The binder, a 63-residue miniprotein, covers a largely hydrophobic patch on the helices of the bacterial transcriptional regulator MraZ, along with an adjoining loop and a rim of charged side chains. Every structure and binding outcome here comes from computation, and none has been measured.

Target sequence: MRKQTSARVLHLRGGRKWEIGTPFTAAQVTVTGAVAECCTDALVPSVSGFKGQETYSVDAKGRVNIPAKMRRVLAPEAQDTFVLTRGTDRCIVAYPLNEWRRYEERFAQLNQYDEKQRFFLRMILSWCEEVELDPQQRIAIPRRLLEFAGIEGKVTIVGMMDHLELWNPDEFVRYLESFGDSYEQVASAVMK

Starting binder: QPPRSWPGDEDLFVIAYMTLIFLEDLSLEEQLEYLRNAAKRNGFDLEGEMFKEALEEVVKQRQ

Structure prediction before any mutation:
Amino acid sequence: MRKQTSARVLHLRGGRKWEIGTPFTAAQVTVTGAVAECCTDALVPSVSGFKGQETYSVDAKGRVNIPAKMRRVLAPEAQDTFVLTRGTDRCIVAYPLNEWRRYEERFAQLNQYDEKQRFFLRMILSWCEEVELDPQQRIAIPRRLLEFAGIEGKVTIVGMMDHLELWNPDEFVRYLESFGDSYEQVASAVMK
Amino acid sequence: QPPRSWPGDEDLFVIAYMTLIFLEDLSLEEQLEYLRNAAKRNGFDLEGEMFKEALEEVVKQRQ
């Protein structure tokens, strides 16, 4: 049963209940992006705990500062290194190195002779870039990933517990608006 | 201008496996709904054979 108590449940105010099997189309759209506040009695010492959002400028070389509040929860085992790759949406995901290594174990279990699993591995791993925080606490985002996410002069950095998401700010607003309901209505539906 | 859709239908399997691996704590029903919503947001054809195959892949891997 522990695998069904995902820490990635929507953390919306008003309640945490999700009615599995209920056709809440608008509520179902937001499952992956939420901060996990609804599990307040859980102990989470091993997860980085990235939260919040900030919008920063991206310089001409693709460098962006990582918010101090997010750097402070970065585990020493991450070695000040993020692994960047494509998200499930048009965004960049940035996992601390220690968090990424846990998912690499799952990648190693995939069957590379299965066409779909091989294609997935090729797409994710060929886009992966390890980037280290520089002395000014910035990461250099590869141009290829910036182009994929449509990021130009500004980036919205979103905390997602064990990773960061990097978005074009306008696309992030569109993503939030794509649910057809207000944030408060979606929160009520999911967190009951 | 930011792109609003994935490069091709094969990227549905990328989304499916990302869902299976990075959202493994979700129930099967929640993963299927996530995949549907991600596909819709990114402009994939929800009536197409590739989307149906992506859903079936998630079901197969969870069994």

The binder's first helix lies across target residues Y103, F107, F119 and F120, while its second meets the target loop at T88 and D89. Each mutant is made from the incumbent, the best design so far, and compared with it. Mutations are always in the binder.

## D11E + E30Y

D11, in the first helix, forms a salt bridge with target R86, while E30, in the second, has no steady partner. If D11E + E30Y were made, would binding suffer?

No, predicted binding improves, and this mutant becomes the incumbent. E11 keeps the bridge and Y30 grazes target V190. The pose shifts, bringing binder I21 onto target L110 and taking binder W6 off target R86 and T88. Glutamate's longer reach may suit the bridge, but either mutation could be responsible.

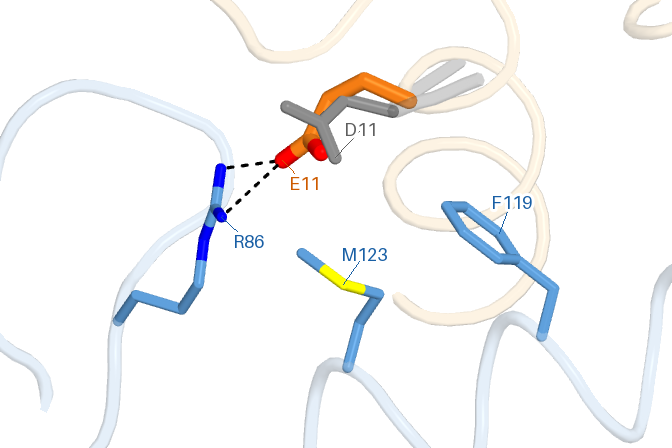
D11E near target R86, F119 and M123, with the old side chain gray, the new one orange and target residues blue. Each close-up shows one of several predicted models, with close polar atoms joined by dashes; the discussion ignores those that don't recur across predictions.

## P3V + L20F

P3, in the opening loop, brushes target R90, and L20, in the first helix, brushes target R106. Would P3V + L20F help or hurt the interaction?

It hurts badly in the prediction, which finds no reliable placement for the binder. Losing proline's rigidity or crowding the interface with a ring might be the cause.

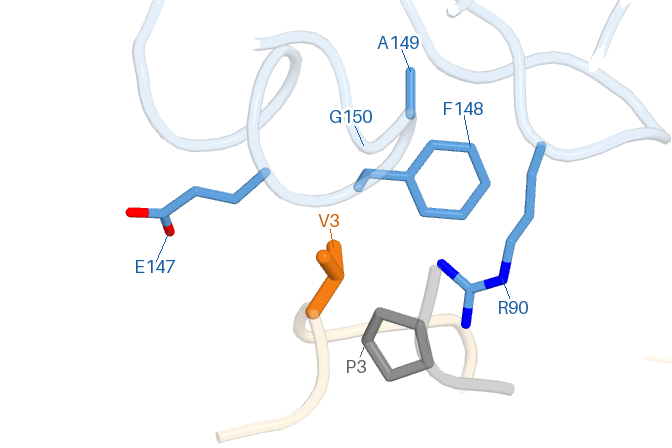
P3V laid onto the earlier pose, near target R90, E147 and F148.

## E10R + E11D + N42Q

In the first helix, E10 rests on target F119 and E11 pairs with target R86. N42, in the second, hydrogen-bonds to the backbone of target T88. Is E10R + E11D + N42Q a gain, a loss or neutral?

A predicted loss. R10 and Q42 preserve their predecessors' contacts in a shifted pose, but the shorter D11 gives up the salt bridge. That may contribute, although the three effects cannot be separated.

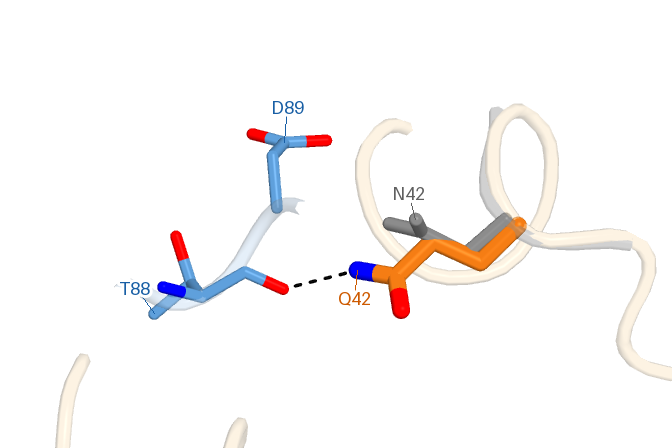
N42Q beside target T88 and D89, with the old binder laid onto the new pose.

## W6N + E24D + Q61T

Loop residue W6 lies against target R90 and F148, loop residue E24 pairs with target R106, and third-helix Q61 grazes target Q117. What would you anticipate from W6N + E24D + Q61T?

A decline in modelled binding. D24 retains the salt bridge, while N6 and T61 have no steady partners. Removing tryptophan's broad packing surface is a plausible cause.

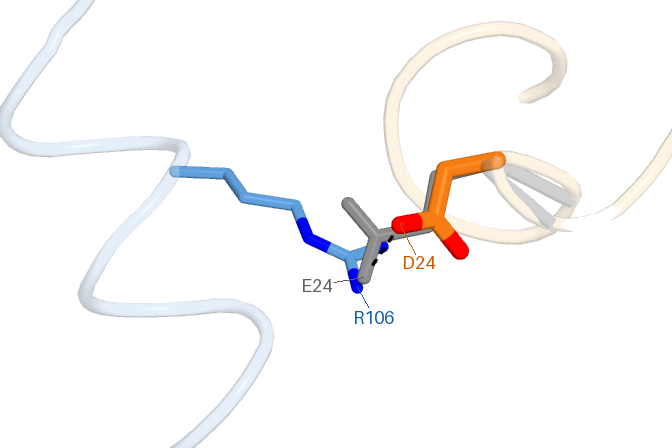
E24D beside target R106, with the old binder laid onto the new pose.

## Y17M + E24D + R41H

First-helix Y17 nestles against target K116, Q117 and F120, hydrogen-bonding to Q117. E24 pairs with target R106, and second-helix R41 pairs with target D89 while touching target Y175. After Y17M + E24D + R41H, does binding go down?

Yes, predicted binding falls sharply, and no trustworthy pose emerges. Methionine lacks tyrosine's ring and hydroxyl, and histidine is shorter than arginine and mostly uncharged, so two anchors may fail together.

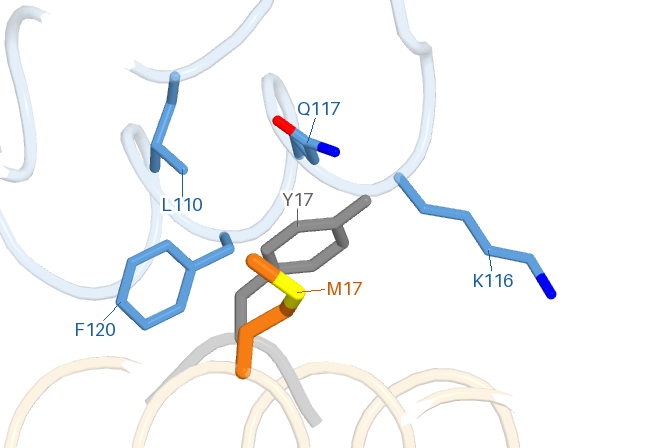
Y17M among target L110, K116, Q117 and F120.

## P2V + R62I

P2 and R62 sit at opposite ends of the binder, neither in steady contact with MraZ. Could P2V + R62I give a tighter hold?

No, the computed hold is looser. V2 remains free and I62 skims target R13. As the pose shifts, binder Y17 and E57 lose their packing against target K116, but the mutated residues' own contacts do not explain the result.

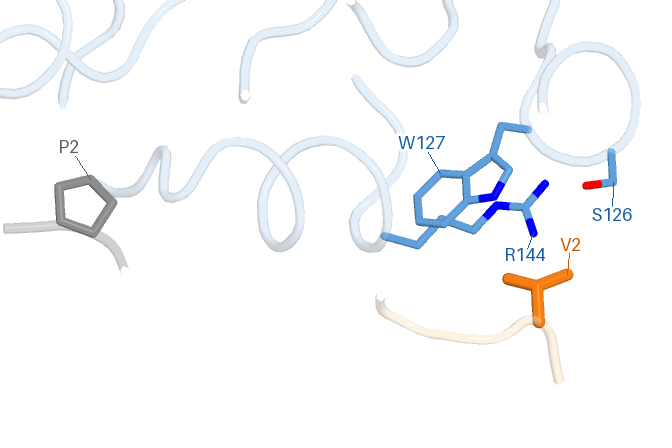
P2V with target S126, W127 and R144, the old binder laid onto the new pose.

## E10R + F13Y

Along the first helix, E10 leans on target F119 and F13 on target K116. Would binding suffer with E10R + F13Y?

No, it is predicted to improve, and both mutations join D11E + E30Y in the incumbent. Each keeps its partner, and binder P7 settles onto target F119 as the pose moves. Arginine may suit the aromatic face of F119, though E10R also appeared in an earlier loser and cannot take sole credit.

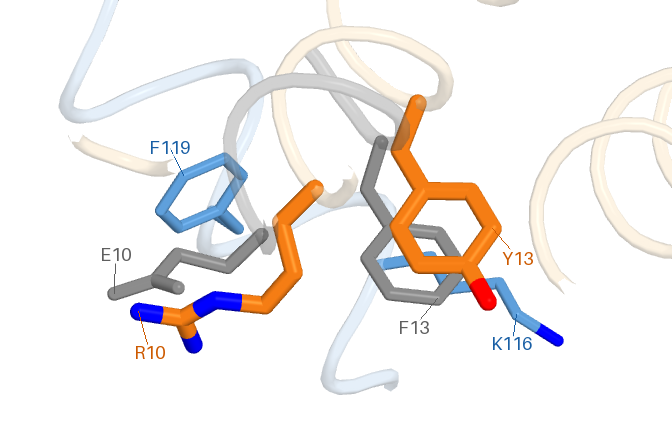
F13Y and E10R beside target K116 and F119.

## P2S + E11D

P2 has no steady partner, whereas E11 bridges to target R86. Would P2S + E11D help or hurt?

It hurts predicted binding. S2 stays unengaged, D11 only skims target R86, F119 and M123, and binder P7 loses its packing against the latter two. Aspartate seems too short to make the bridge in this pose.

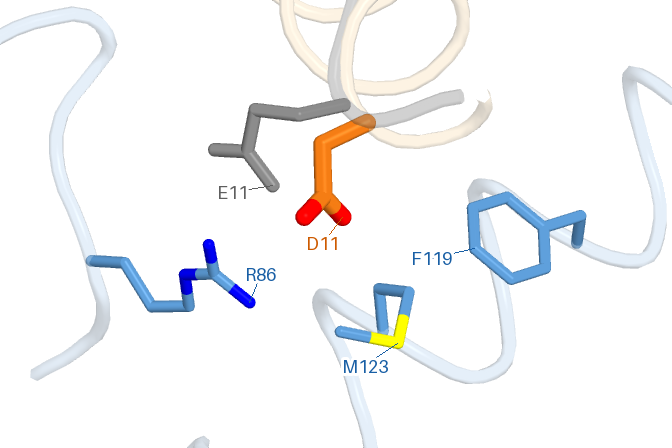
E11D near target R86, F119 and M123.

## R10K + Y17E

R10 rests on target F119, and Y17 touches target K116, Q117 and F120. Does R10K + Y17E count as a gain, a loss or neutral?

A large predicted loss, with no dependable pose. Lysine conserves the charge at position 10, so suspicion falls on Y17E, which would replace an aromatic ring with a carboxylate beside the hydrophobic target F120.

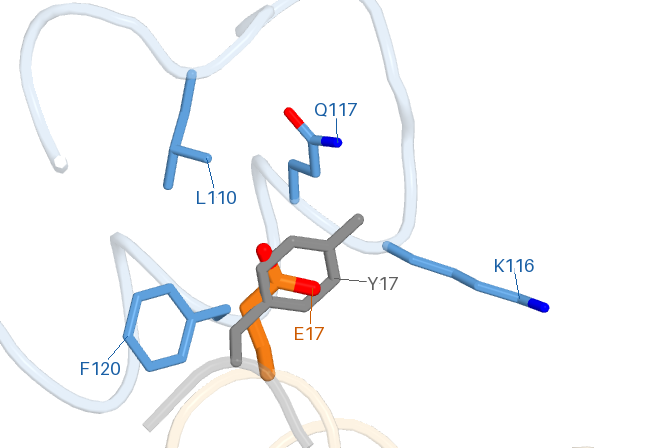
Y17E among target L110, K116, Q117 and F120.

## P2S + E11D + A38V

P2 is free, E11 pairs with target R86, and second-helix A38 just reaches target T88. What would you expect from P2S + E11D + A38V?

A decline in computed binding. V38 sits more fully against target T88 and binder R4 pairs with target E171, but the R86 bridge and binder N42's hydrogen bond to T88 disappear. Adding valine does not rescue P2S + E11D.

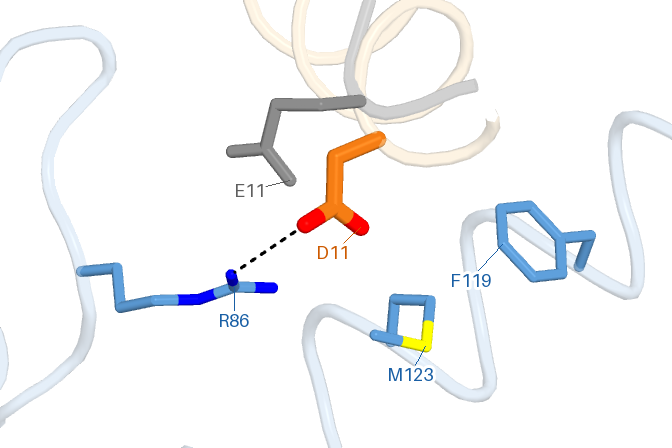
E11D with target R86, F119 and M123.

## Y34T + R41V

In the second helix, Y34 hydrogen-bonds to target T88, while R41 engages target D89 and Y175. Does binding drop after Y34T + R41V?

Yes, the predicted drop is large. T34 has no steady contact, and V41 still touches target Y175 but cannot form a salt bridge. Binder E11 also loses its bridge, and binder Y17 its hydrogen bond, suggesting that changes here can unseat the first helix.

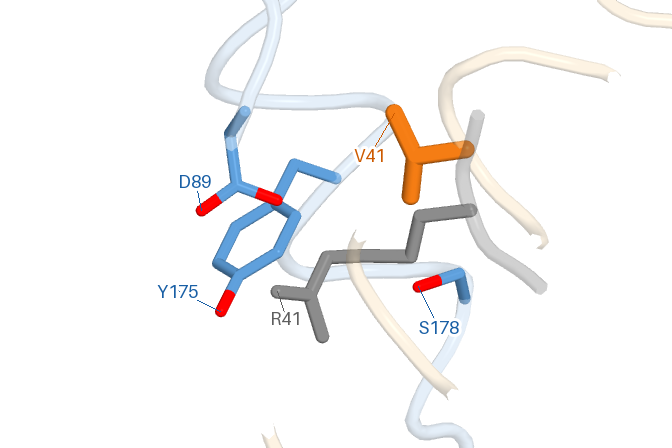
R41V near target D89, Y175 and S178.

## Y13F + Y34M

Y13 lies against target K116, and Y34 hydrogen-bonds to target T88. Could Y13F + Y34M tighten the hold?

No, the modelled hold stays similar, and the incumbent remains. F13 still meets target K116, while M34 has no steady partner. Both hydroxyls appear dispensable, which points toward R41V in the previous loss, although threonine at 34 could also be harmful.

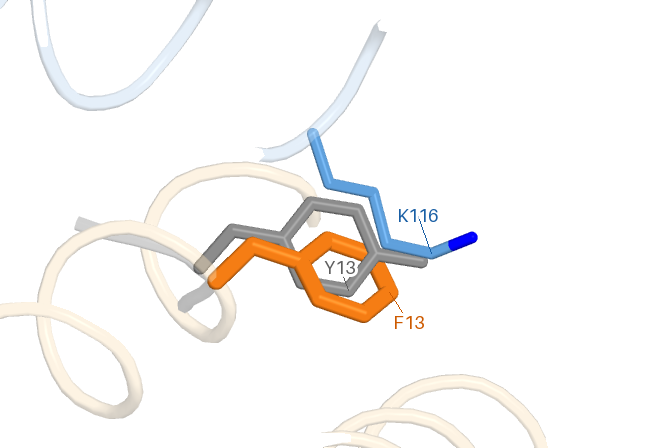
Y13F beside target K116.

## S5A + E11D + A38V

S5, in the opening loop, has no steady contact, E11 bridges to target R86, and A38 grazes target T88. If S5A + E11D + A38V were made, would binding suffer?

No, predicted binding improves greatly, and all three mutations enter the incumbent. A5 tucks against target D89, R90 and F148, and V38 against target T88. In the shifted pose, binder P3 meets target R90, while binder W6 lies on target R86 and hydrogen-bonds to the backbone of target G87.

Better seating of the opening loop probably outweighs the bridge that D11 gives up. The contrast with P2S + E11D + A38V suggests that A5 matters, though keeping P2 may also count.

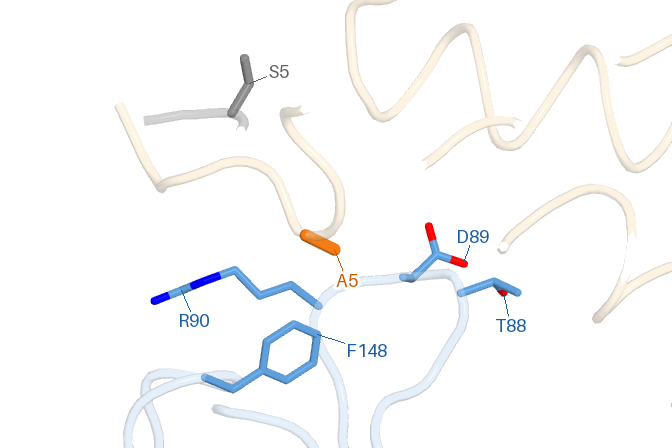
S5A near target T88, D89, R90 and F148, with the old binder laid onto the new pose.

## R10F + Y13F + Y30Q

R10 rests on target F119 and Y13 on target K116, while Y30 now brushes target F24. Would R10F + Y13F + Y30Q help or hurt?

It hurts predicted binding severely. Both phenylalanines keep the old partners, and Q30 hydrogen-bonds to the backbone of target V190. However, binder P3 and A5 come off target R90, and A5 off target D89. Displacing the opening loop may cost more than the new contacts supply.

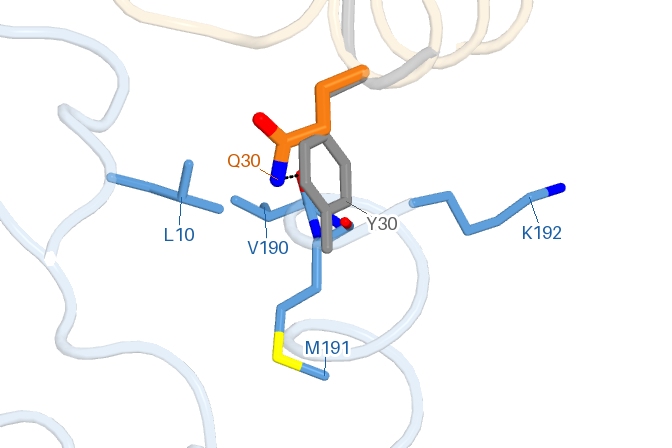
Y30Q near target L10, V190, M191 and K192, with the old binder laid onto the new pose.

## R10P + E47S

R10 touches target F119, and loop residue E47 has no steady partner. Is R10P + E47S a gain, a loss or neutral?

A large computed loss. P10 leaves target F119, S47 merely skims target R8, and binder P3 and A5 again come off target R90. Proline, which lacks a backbone amide hydrogen and restricts the chain, may distort the first helix and the loop before it.

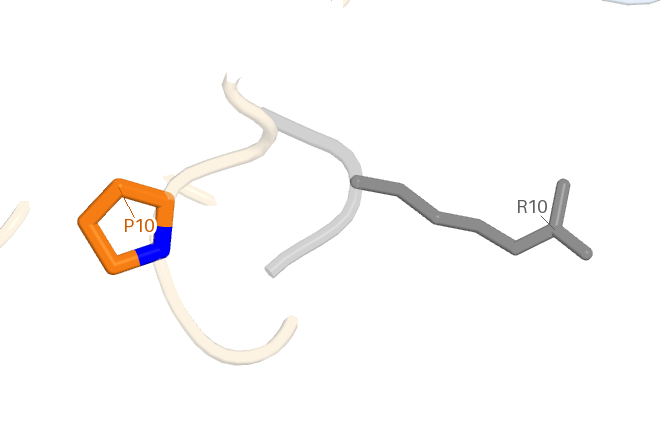
R10P with the old binder laid onto the new pose and no target residue near enough to draw.

## What MraZ wants from a binder

The best design is the S5A + E11D + A38V mutant, which has a confidently modelled interface and is predicted to bind far better than the start. With position 11 back to aspartate, its net changes are S5A + E10R + F13Y + E30Y + A38V.

Final binder: QPPRAWPGDRDLYVIAYMTLIFLEDLSLEYQLEYLRNVAKRNGFDLEGEMFKEALEEVVKQRQ

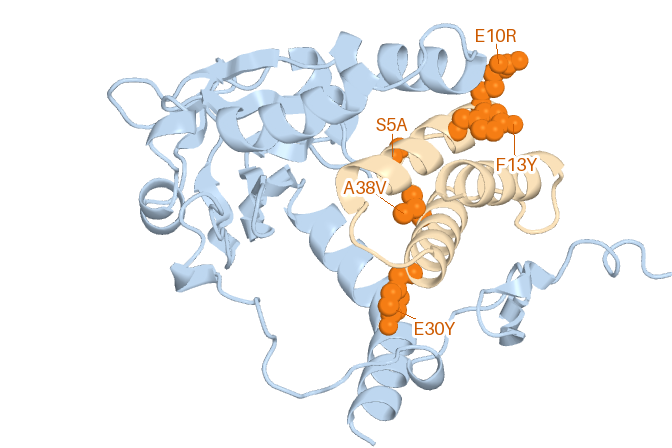
The final complex, with the target pale blue, the binder pale orange and side chains that differ from the start as orange spheres.

The predictions favor a hydrophobic helix face, with binder V14, M18, I21 and F22 covering the patch around target Y103, F107, F119 and F120, although these positions were never varied. Around it, they favor tyrosine at 17 for target Q117 and F120, an aromatic ring at 13 for target K116, and arginine at 10 for target F119. Complementary charges line the rim, with binder E24 facing target R106 and binder R41 facing target D89.

Near the target's T88 loop, the predictions favor small nonpolar side chains at binder positions 5 and 38, together with P3 and W6. The bridge from position 11 appears expendable once the opening loop is seated. They disfavor combinations that replace binder W6, Y17 or R41, put proline at 10, or pull the opening loop off target R90.